# Side-chain changes in an antibody Fv against a Streptomyces nuclear transport factor 2 family protein

Target sequence: MTDTTDTTDTTDTTPVGVFNRCMELLLVNDIPTFLTLVHPDAVMEFPFTPPGRPRRIEGGEAVREYFMNYSRMMGTSEVTDLTVHETKDPEVLVIEFAGTSTATATGEQVDLAFVSVLRVRDGLVLHYRDYWNPLTTLALSNEALPGAEV

Starting Fv: VH: EVQLVQSGAEVKKPGASVKVSCKASGYWFKLYYVHWVRQAPGQGLEWIGGILPYTGKTKYRQKFQGRVTMTADTSTSTVYMELSSLRSEDTAVYYCARRPLYRVSPKGERALDVWGQGTLVTVSS VL: DVQVTQSPSSLSASVGDRVTITCRSSQSLQNGLGRNYLSWYLHKPGKAPQLLIYEASNRASGVPDRFSGSGSGTDFTLTISSLQPEDFATYYCMQWKTSLLTFGQGTKVEIK

Computed backbone of the complex, before any changes:
Amino acid sequence: MTDTTDTTDTTDTTPVGVFNRCMELLLVNDIPTFLTLVHPDAVMEFPFTPPGRPRRIEGGEAVREYFMNYSRMMGTSEVTDLTVHETKDPEVLVIEFAGTSTATATGEQVDLAFVSVLRVRDGLVLHYRDYWNPLTTLALSNEALPGAEV
Amino acid sequence: EVQLVQSGAEVKKPGASVKVSCKASGYWFKLYYVHWVRQAPGQGLEWIGGILPYTGKTKYRQKFQGRVTMTADTSTSTVYMELSSLRSEDTAVYYCARRPLYRVSPKGERALDVWGQGTLVTVSS
Amino acid sequence: DVQVTQSPSSLSASVGDRVTITCRSSQSLQNGLGRNYLSWYLHKPGKAPQLLIYEASNRASGVPDRFSGSGSGTDFTLTISSLQPEDFATYYCMQWKTSLLTFGQGTKVEIK
């Protein structure tokens, strides 16, 4: 008989359960364990990406590497709102994010708001589609945007 | 069946300390702040401070800085508030209440949505 | 520090009356998604406070339709459309846009 008043359940394989687990691990910076929740065939997509940046990253290893770089970049941002929407597709969540960051070039505070679509299957993150606003990236850094590289 | 259950009433002398517990059940404990709020006789609600139990990070109202300590034991899903150097003005009912880090729509309520039953602390000479 | 001020401090009313309580913040409680970090609570002696309204206008689960919240930014209103006997209580607004939570001073609603 389990004596658990902690409702965090590592066997909760619903999308909300997996999202909650991910957030717990990120709160304590347990990146190695967090990345075990990424499906080996995971995909990240960025539908609004500006030229010179990837639109799609395929495979769990590539997604892991991208996330590690991404988390370092977001270290200067402050989250002010996070809302998780359950959908009628039992695998899919929609996530609204609001925060602030400091633009590197000007020192000005920049408001962030973006939407992500997350698919969870078999207790693992399978697909993450990040609808971030490329104009916000321009506001944050001249270096962040426009090498037209392919 | 979401619950916050607090320890029982306390009677203390001036200069002593009190430690009140708040045991959580029925929810994702690690993803909620726990806040402490008190009401002295004839007064309104007064926020004391809050803790994010899983990280141990705390914030306190300046008035209580240096006299209050909030801690958590994640293995028992329990939060503690200790108030030291007690004075008669600290006589109050002390409540714990939770607030989520983020909302899960359509059901989540981003506020102090669940409260403990309250703990009366009486400071008398 | 963000201050919130309620008006009135007290009022007398009869069952069936419409009651309006205001809460004014010293700074905007709105975030980048247009959400307002203001909630309303009901408090009766001997009981824990009860959440009524969150994010300025959303009724909490189980709260009757006669309670409604409105406003944004700095000015907020709680309305009780038809006061019932169980509604005689003290009402508090609370802001939490900053990590330092602030309650209004309270509005006591008394039977006339």

The target is a nuclear transport factor 2 family protein from Streptomyces. The site combines a helical patch around target N20 to V28 with strands carrying target E78 to E86, E96 to A98 and D111 to A113. Several of these residues are acidic.

Binder residues are labelled heavy or light, and numbering runs sequentially along each chain, not by an antibody scheme. All structures and binding effects here are computed, not measured.

## Heavy K to H at position 30, light R to H at position 35

Predicted affinity for this double histidine mutant is essentially unaltered. Heavy H30 keeps the lysine's contact with target E24, adds a hydrogen bond to it and touches target T7. Light R35 has salt bridges to target D81 and E96 and a hydrogen bond to T83, whereas light H35 only hydrogen-bonds to target D81. Gains and losses may cancel, and the starting design stays.

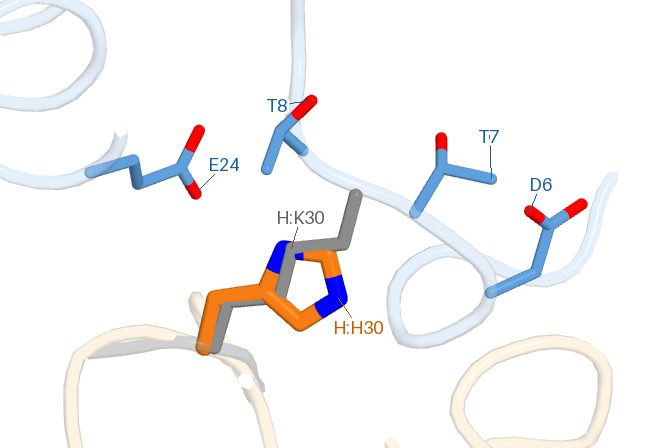
Heavy K to H at position 30 near target T7 and E24, with the old side chain gray, the new one orange and target residues blue. Only one of the repeated predictions is pictured each time, with dashes for its possible hydrogen bonds; the text counts only contacts that most of the models share.

## Heavy W to T at position 28, heavy P to E at position 106

Modelled engagement of the target persists about unchanged. Heavy W28 rests against target N20 and E24, while the threonine only grazes target T7. Heavy P106 hardly reaches target E86, and the glutamate finds no steady partner. New polar contacts, including a salt bridge from heavy K30 to target E24, may offset the lost packing. Neither change is kept.

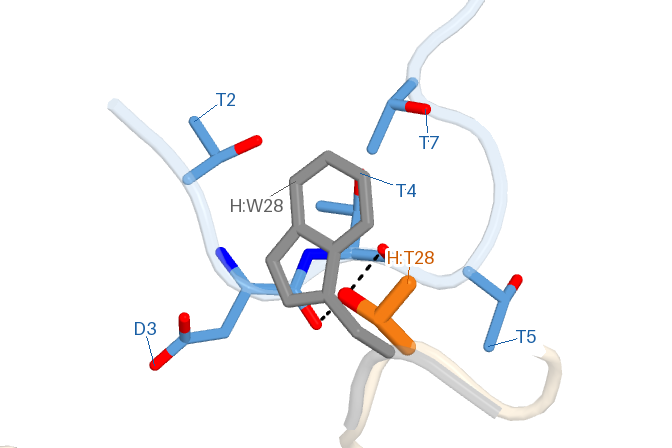
Heavy W to T at position 28 near target T2 to T5 and T7, with the old binder laid onto the new pose.

## Heavy R to Y at position 103, light L to R at position 33

Swapping in this pair is expected to leave about as good a binder. Heavy Y103 loses the arginine's packing against target T83 but keeps the backbone hydrogen bonds to target L82 and V84, which need no particular side chain. Light R33 trades the leucine's broader contact for packing against target E96 and a hydrogen bond to the target F97 backbone. The starting design remains.

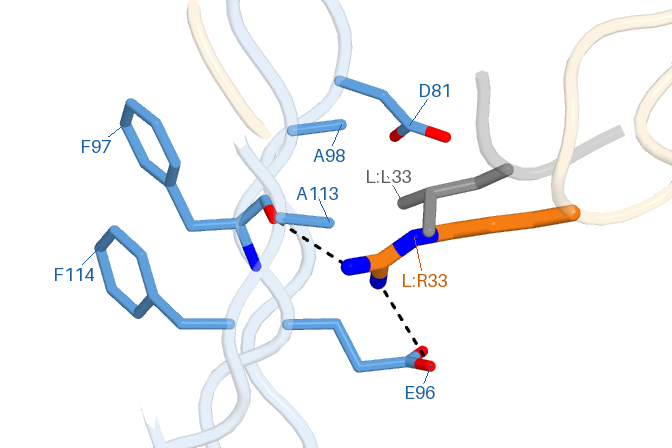
Light L to R at position 33 among target D81, E96, F97 and A98.

## Heavy Y to T at position 102, light L to D at position 33

Predicted affinity for this mutant is severely compromised. Beforehand, heavy Y102 lies against target F19, M23, L82 and V84, and light L33 against target D81, E96, F97 and A98. The mutant cannot be placed reliably, so there are no new contacts to read. An aspartate beside target D81 and E96 could be repelled, but neither change is tested alone. Both are dropped.

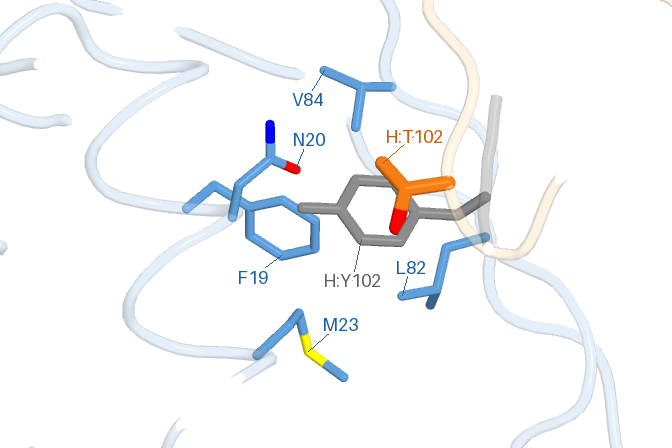
Heavy Y to T at position 102 with target F19, N20, M23, L82 and V84.

## Heavy W to S at position 28, light Y to K at position 37

Computed engagement of the target intensifies with this pair. Heavy S28, in CDR-H1, gives up the tryptophan's contact with the target helix. In CDR-L1, light K37 replaces a hydrogen bond to the target T80 backbone with a salt bridge to target D81. Heavy K59 also gains a salt bridge to target E78.

Better charge pairing with the acidic strand is a plausible explanation, although the serine may contribute too. Both changes carry forward into the best design so far.

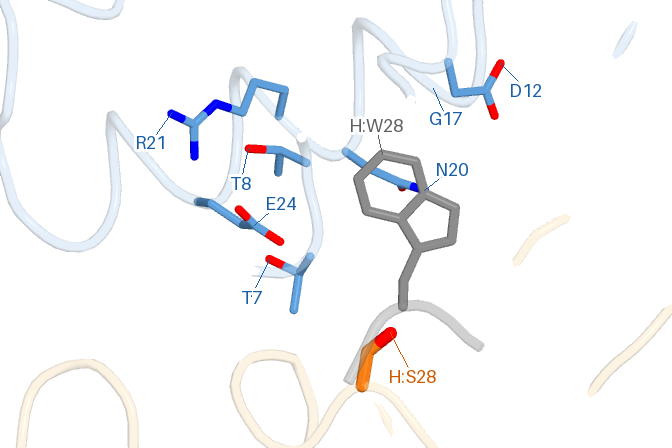
Heavy W to S at position 28 near target N20, R21 and E24.

## Heavy R to L at position 110

Swapping in leucine is predicted to make a stronger binder. Heavy R110, in CDR-H3, forms a salt bridge with target D81 and a hydrogen bond with target T83, while the leucine simply sits against D81. Heavy R103 takes over both polar contacts, and light W96 now meets target T80.

The area may have held more positive side chains than it could use, so a neutral one could ease crowding without leaving the acid unpaired. This change is kept.

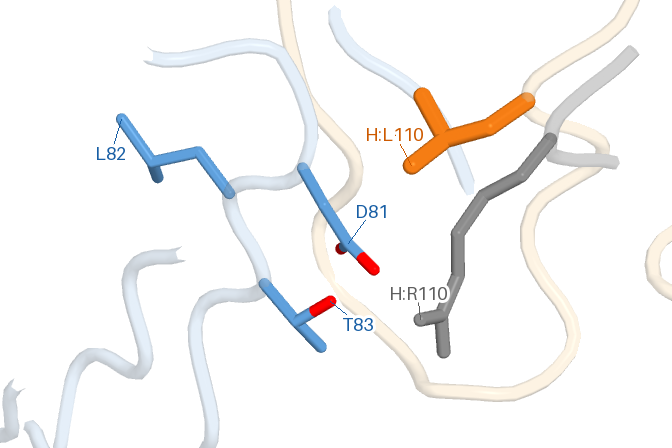
Heavy R to L at position 110 beside target D81, L82 and T83.

## Heavy Y to T at position 102, light W to D at position 96

Predicted affinity for this mutant is greatly improved. Heavy Y102 contacts target F19, N20, L82 and V84, but the threonine touches only L82. Light D96 loses the tryptophan's contact with target T80.

The pose also shifts. Heavy R99 gains a salt bridge to target D81 and a hydrogen bond to the target T80 backbone, and heavy Y33 hydrogen-bonds to target E78. Meanwhile heavy R103, light N31 and light R35 give up their bonds to target D81. Removing bulk may let the loops settle differently along the strand.

The same threonine fared badly alongside light D33 in an earlier background, so context seems to matter, and neither change earns sole credit. Both join the best design so far.

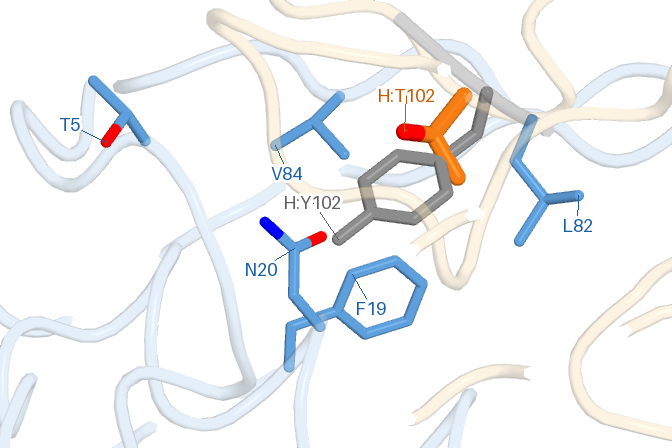
Heavy Y to T at position 102 near target F19, N20, L82 and V84.

## Heavy Y to N at position 33, heavy R to N at position 99

Modelled engagement wanes with the two asparagines. Neither holds a steady target contact, so the bonds from heavy Y33 to target E78 and from heavy R99 to target T80 and D81 disappear. Asparagine is probably too short to reach, and it cannot replace the arginine's charge. The mutant is discarded.

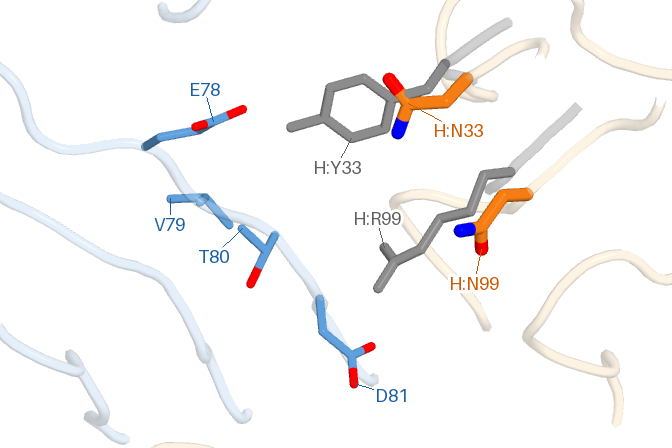
Heavy Y to N at position 33 and R to N at position 99, with target E78 to D81.

## Heavy L to Y at position 31, light K to H at position 97

Swapping in these residues is expected to leave a weaker binder. Heavy Y31 still meets target N20 and E24 but loses the leucine's hydrophobic contact with target M23. Light H97 makes a hydrogen bond to target D111 where the lysine has a salt bridge. Either loss could explain the result, and neither change is kept.

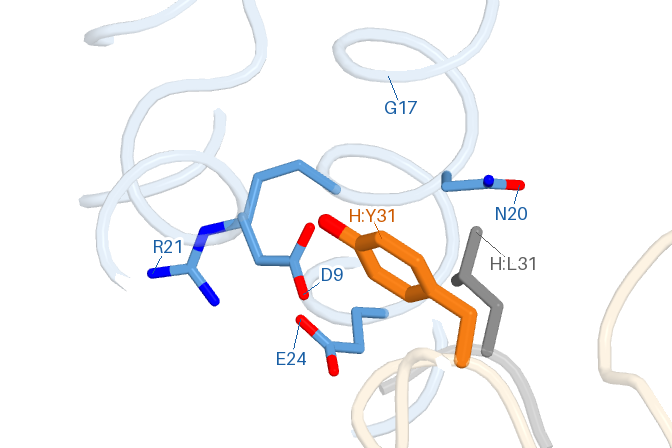
Heavy L to Y at position 31 near target N20, R21 and E24, with the old binder laid onto the new pose.

## Heavy Y to H at position 54, heavy V to I at position 104

Computed affinity for this pair is about level with the best design so far. Heavy H54 preserves the ring contact with target E24 and V28 and adds a hydrogen bond to the E24 backbone. Heavy I104 reaches target V16 as well as E86. Elsewhere, heavy Y33 releases target E78 and heavy L52 leaves target L27, perhaps balancing those gains. The pair is not adopted.

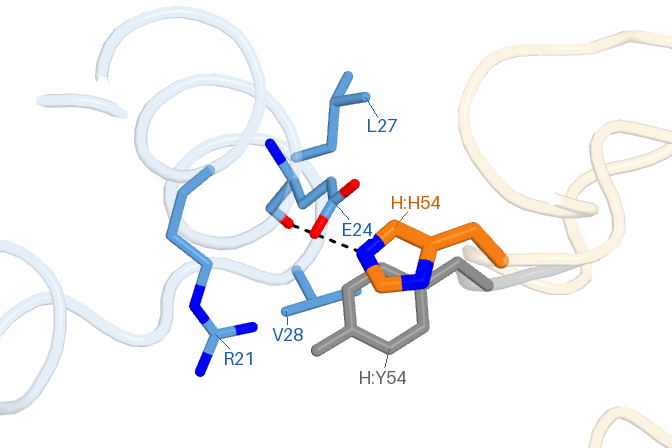
Heavy Y to H at position 54 beside target E24, L27 and V28.

## Heavy R to K at position 103, heavy S to F at position 105

Predicted engagement holds roughly steady. The side-chain hydrogen bonds from heavy R103 to target T83 and from heavy S105 to target H85 vanish, but the replacements still lie against those residues. Backbone pairing with target L82 and V84 survives and probably matters more. Neither change carries forward.

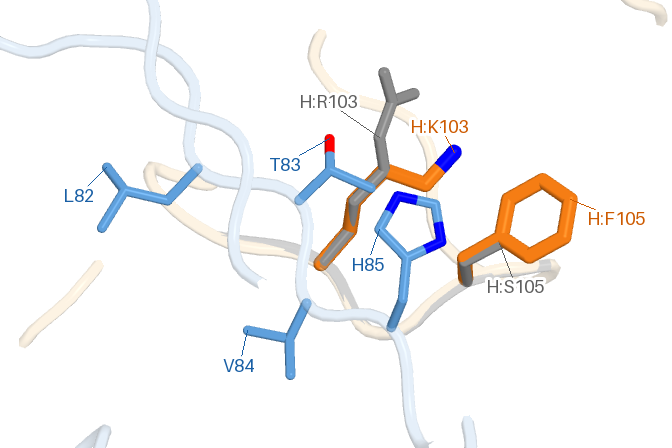
Heavy R to K at position 103 and S to F at position 105, along target L82 to H85.

## Heavy G to V at position 26

Swapping in valine gives a comparable binder in the model. Neither residue makes steady contact with the target from this CDR-H1 position, and the loss of heavy L101's contact with target T80 appears to cost little. The glycine stays.

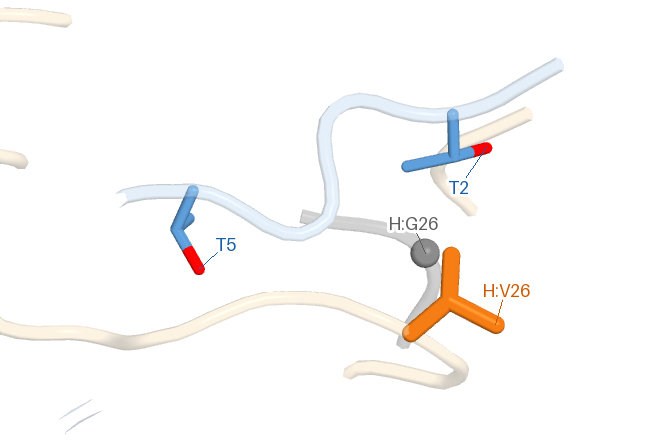
Heavy G to V at position 26 with target T2 and T5.

## Heavy L to M at position 101, light L to V at position 33

Expected affinity for this mutant is much the same. Heavy M101 keeps its packing and backbone pairing with target L82, and touches target L27 instead of T80. The shorter light V33 retains target A98 and A113 but loses target E96. Similar hydrophobic residues seem acceptable at both positions, but the leucines remain.

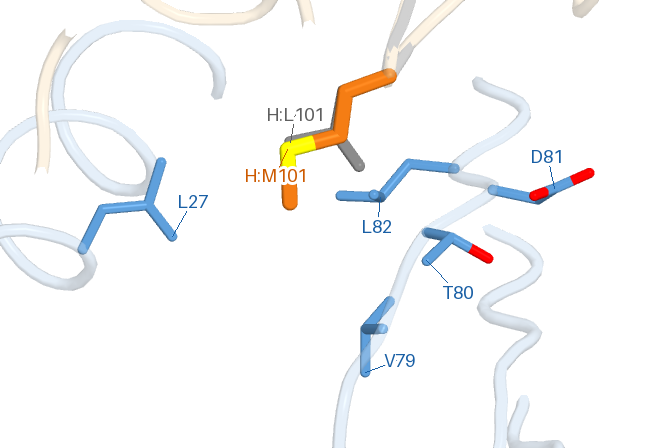
Heavy L to M at position 101 among target L27, T80 and L82.

## Heavy S to T at position 105, light L to F at position 33

Modelled engagement persists with little difference. Heavy T105 keeps the serine's contacts and adds a hydrogen bond to the target V84 backbone. Light F33 extends the leucine's footprint to target F97, F114 and V115. Its neighbours light N31 and R35 lose contact with target A98 and T83, respectively, which may offset the extra coverage. Neither change is retained.

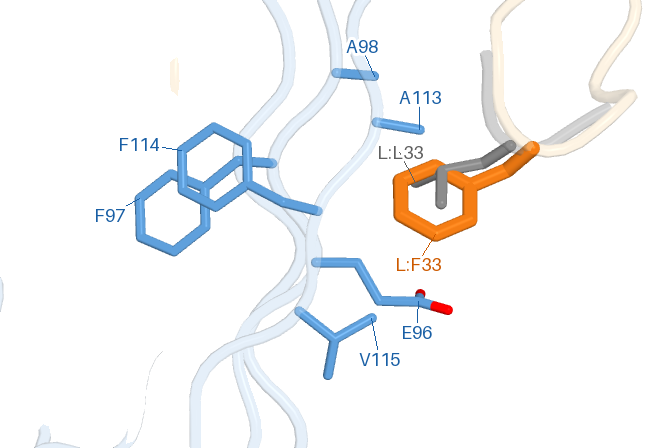
Light L to F at position 33 beside target E96 to A98 and A113 to V115.

## Heavy S to G at position 105

Swapping in glycine is predicted to leave an about equally good binder. The serine's contacts with target H85 go, while backbone pairing with target V84 remains, suggesting that the main chain does the work here. The best design so far stands.

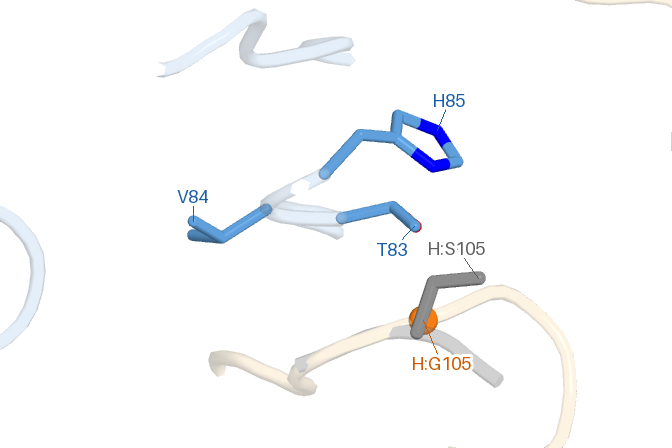
Heavy S to G at position 105 beside target T83, V84 and H85.

## The best design and what this target wants

The best design overall combines heavy S28, T102 and L110 with light K37 and D96. It is predicted to bind far better than the start, with a confidently modelled interface.

Final Fv: VH: EVQLVQSGAEVKKPGASVKVSCKASGYSFKLYYVHWVRQAPGQGLEWIGGILPYTGKTKYRQKFQGRVTMTADTSTSTVYMELSSLRSEDTAVYYCARRPLTRVSPKGELALDVWGQGTLVTVSS VL: DVQVTQSPSSLSASVGDRVTITCRSSQSLQNGLGRNKLSWYLHKPGKAPQLLIYEASNRASGVPDRFSGSGSGTDFTLTISSLQPEDFATYYCMQDKTSLLTFGQGTKVEIK

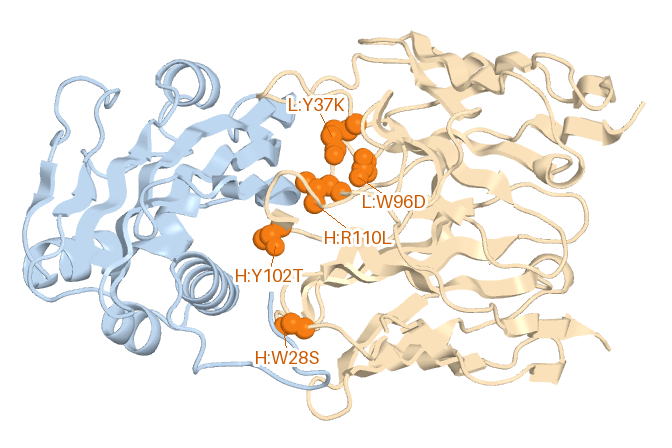
The final complex, with the target pale blue, the binder pale orange and side chains that differ from the start as orange spheres.

The predictions favor a CDR-H3 whose backbone, at heavy positions 101, 103 and 105, pairs with target L82 and V84. Side chains there can vary, especially at heavy 105. They also favor leucine over arginine at heavy 110, and the smaller heavy T102 and light D96 together over the original aromatics.

Around that core, the favored design meets the target's acids with long, positive side chains: heavy R99 and light K37 at target D81, heavy K59 at target E78, light R35 at target E96 and light K97 at target D111. Heavy L31, L52 and Y54 cover the helix, while light 33 accepts hydrophobic residues of several sizes.

The predictions argue against shortening heavy Y33 and R99 together, combining heavy Y31 with light H97, and probably placing an acid at light 33. Each warning comes from paired changes, so the individual culprit is uncertain.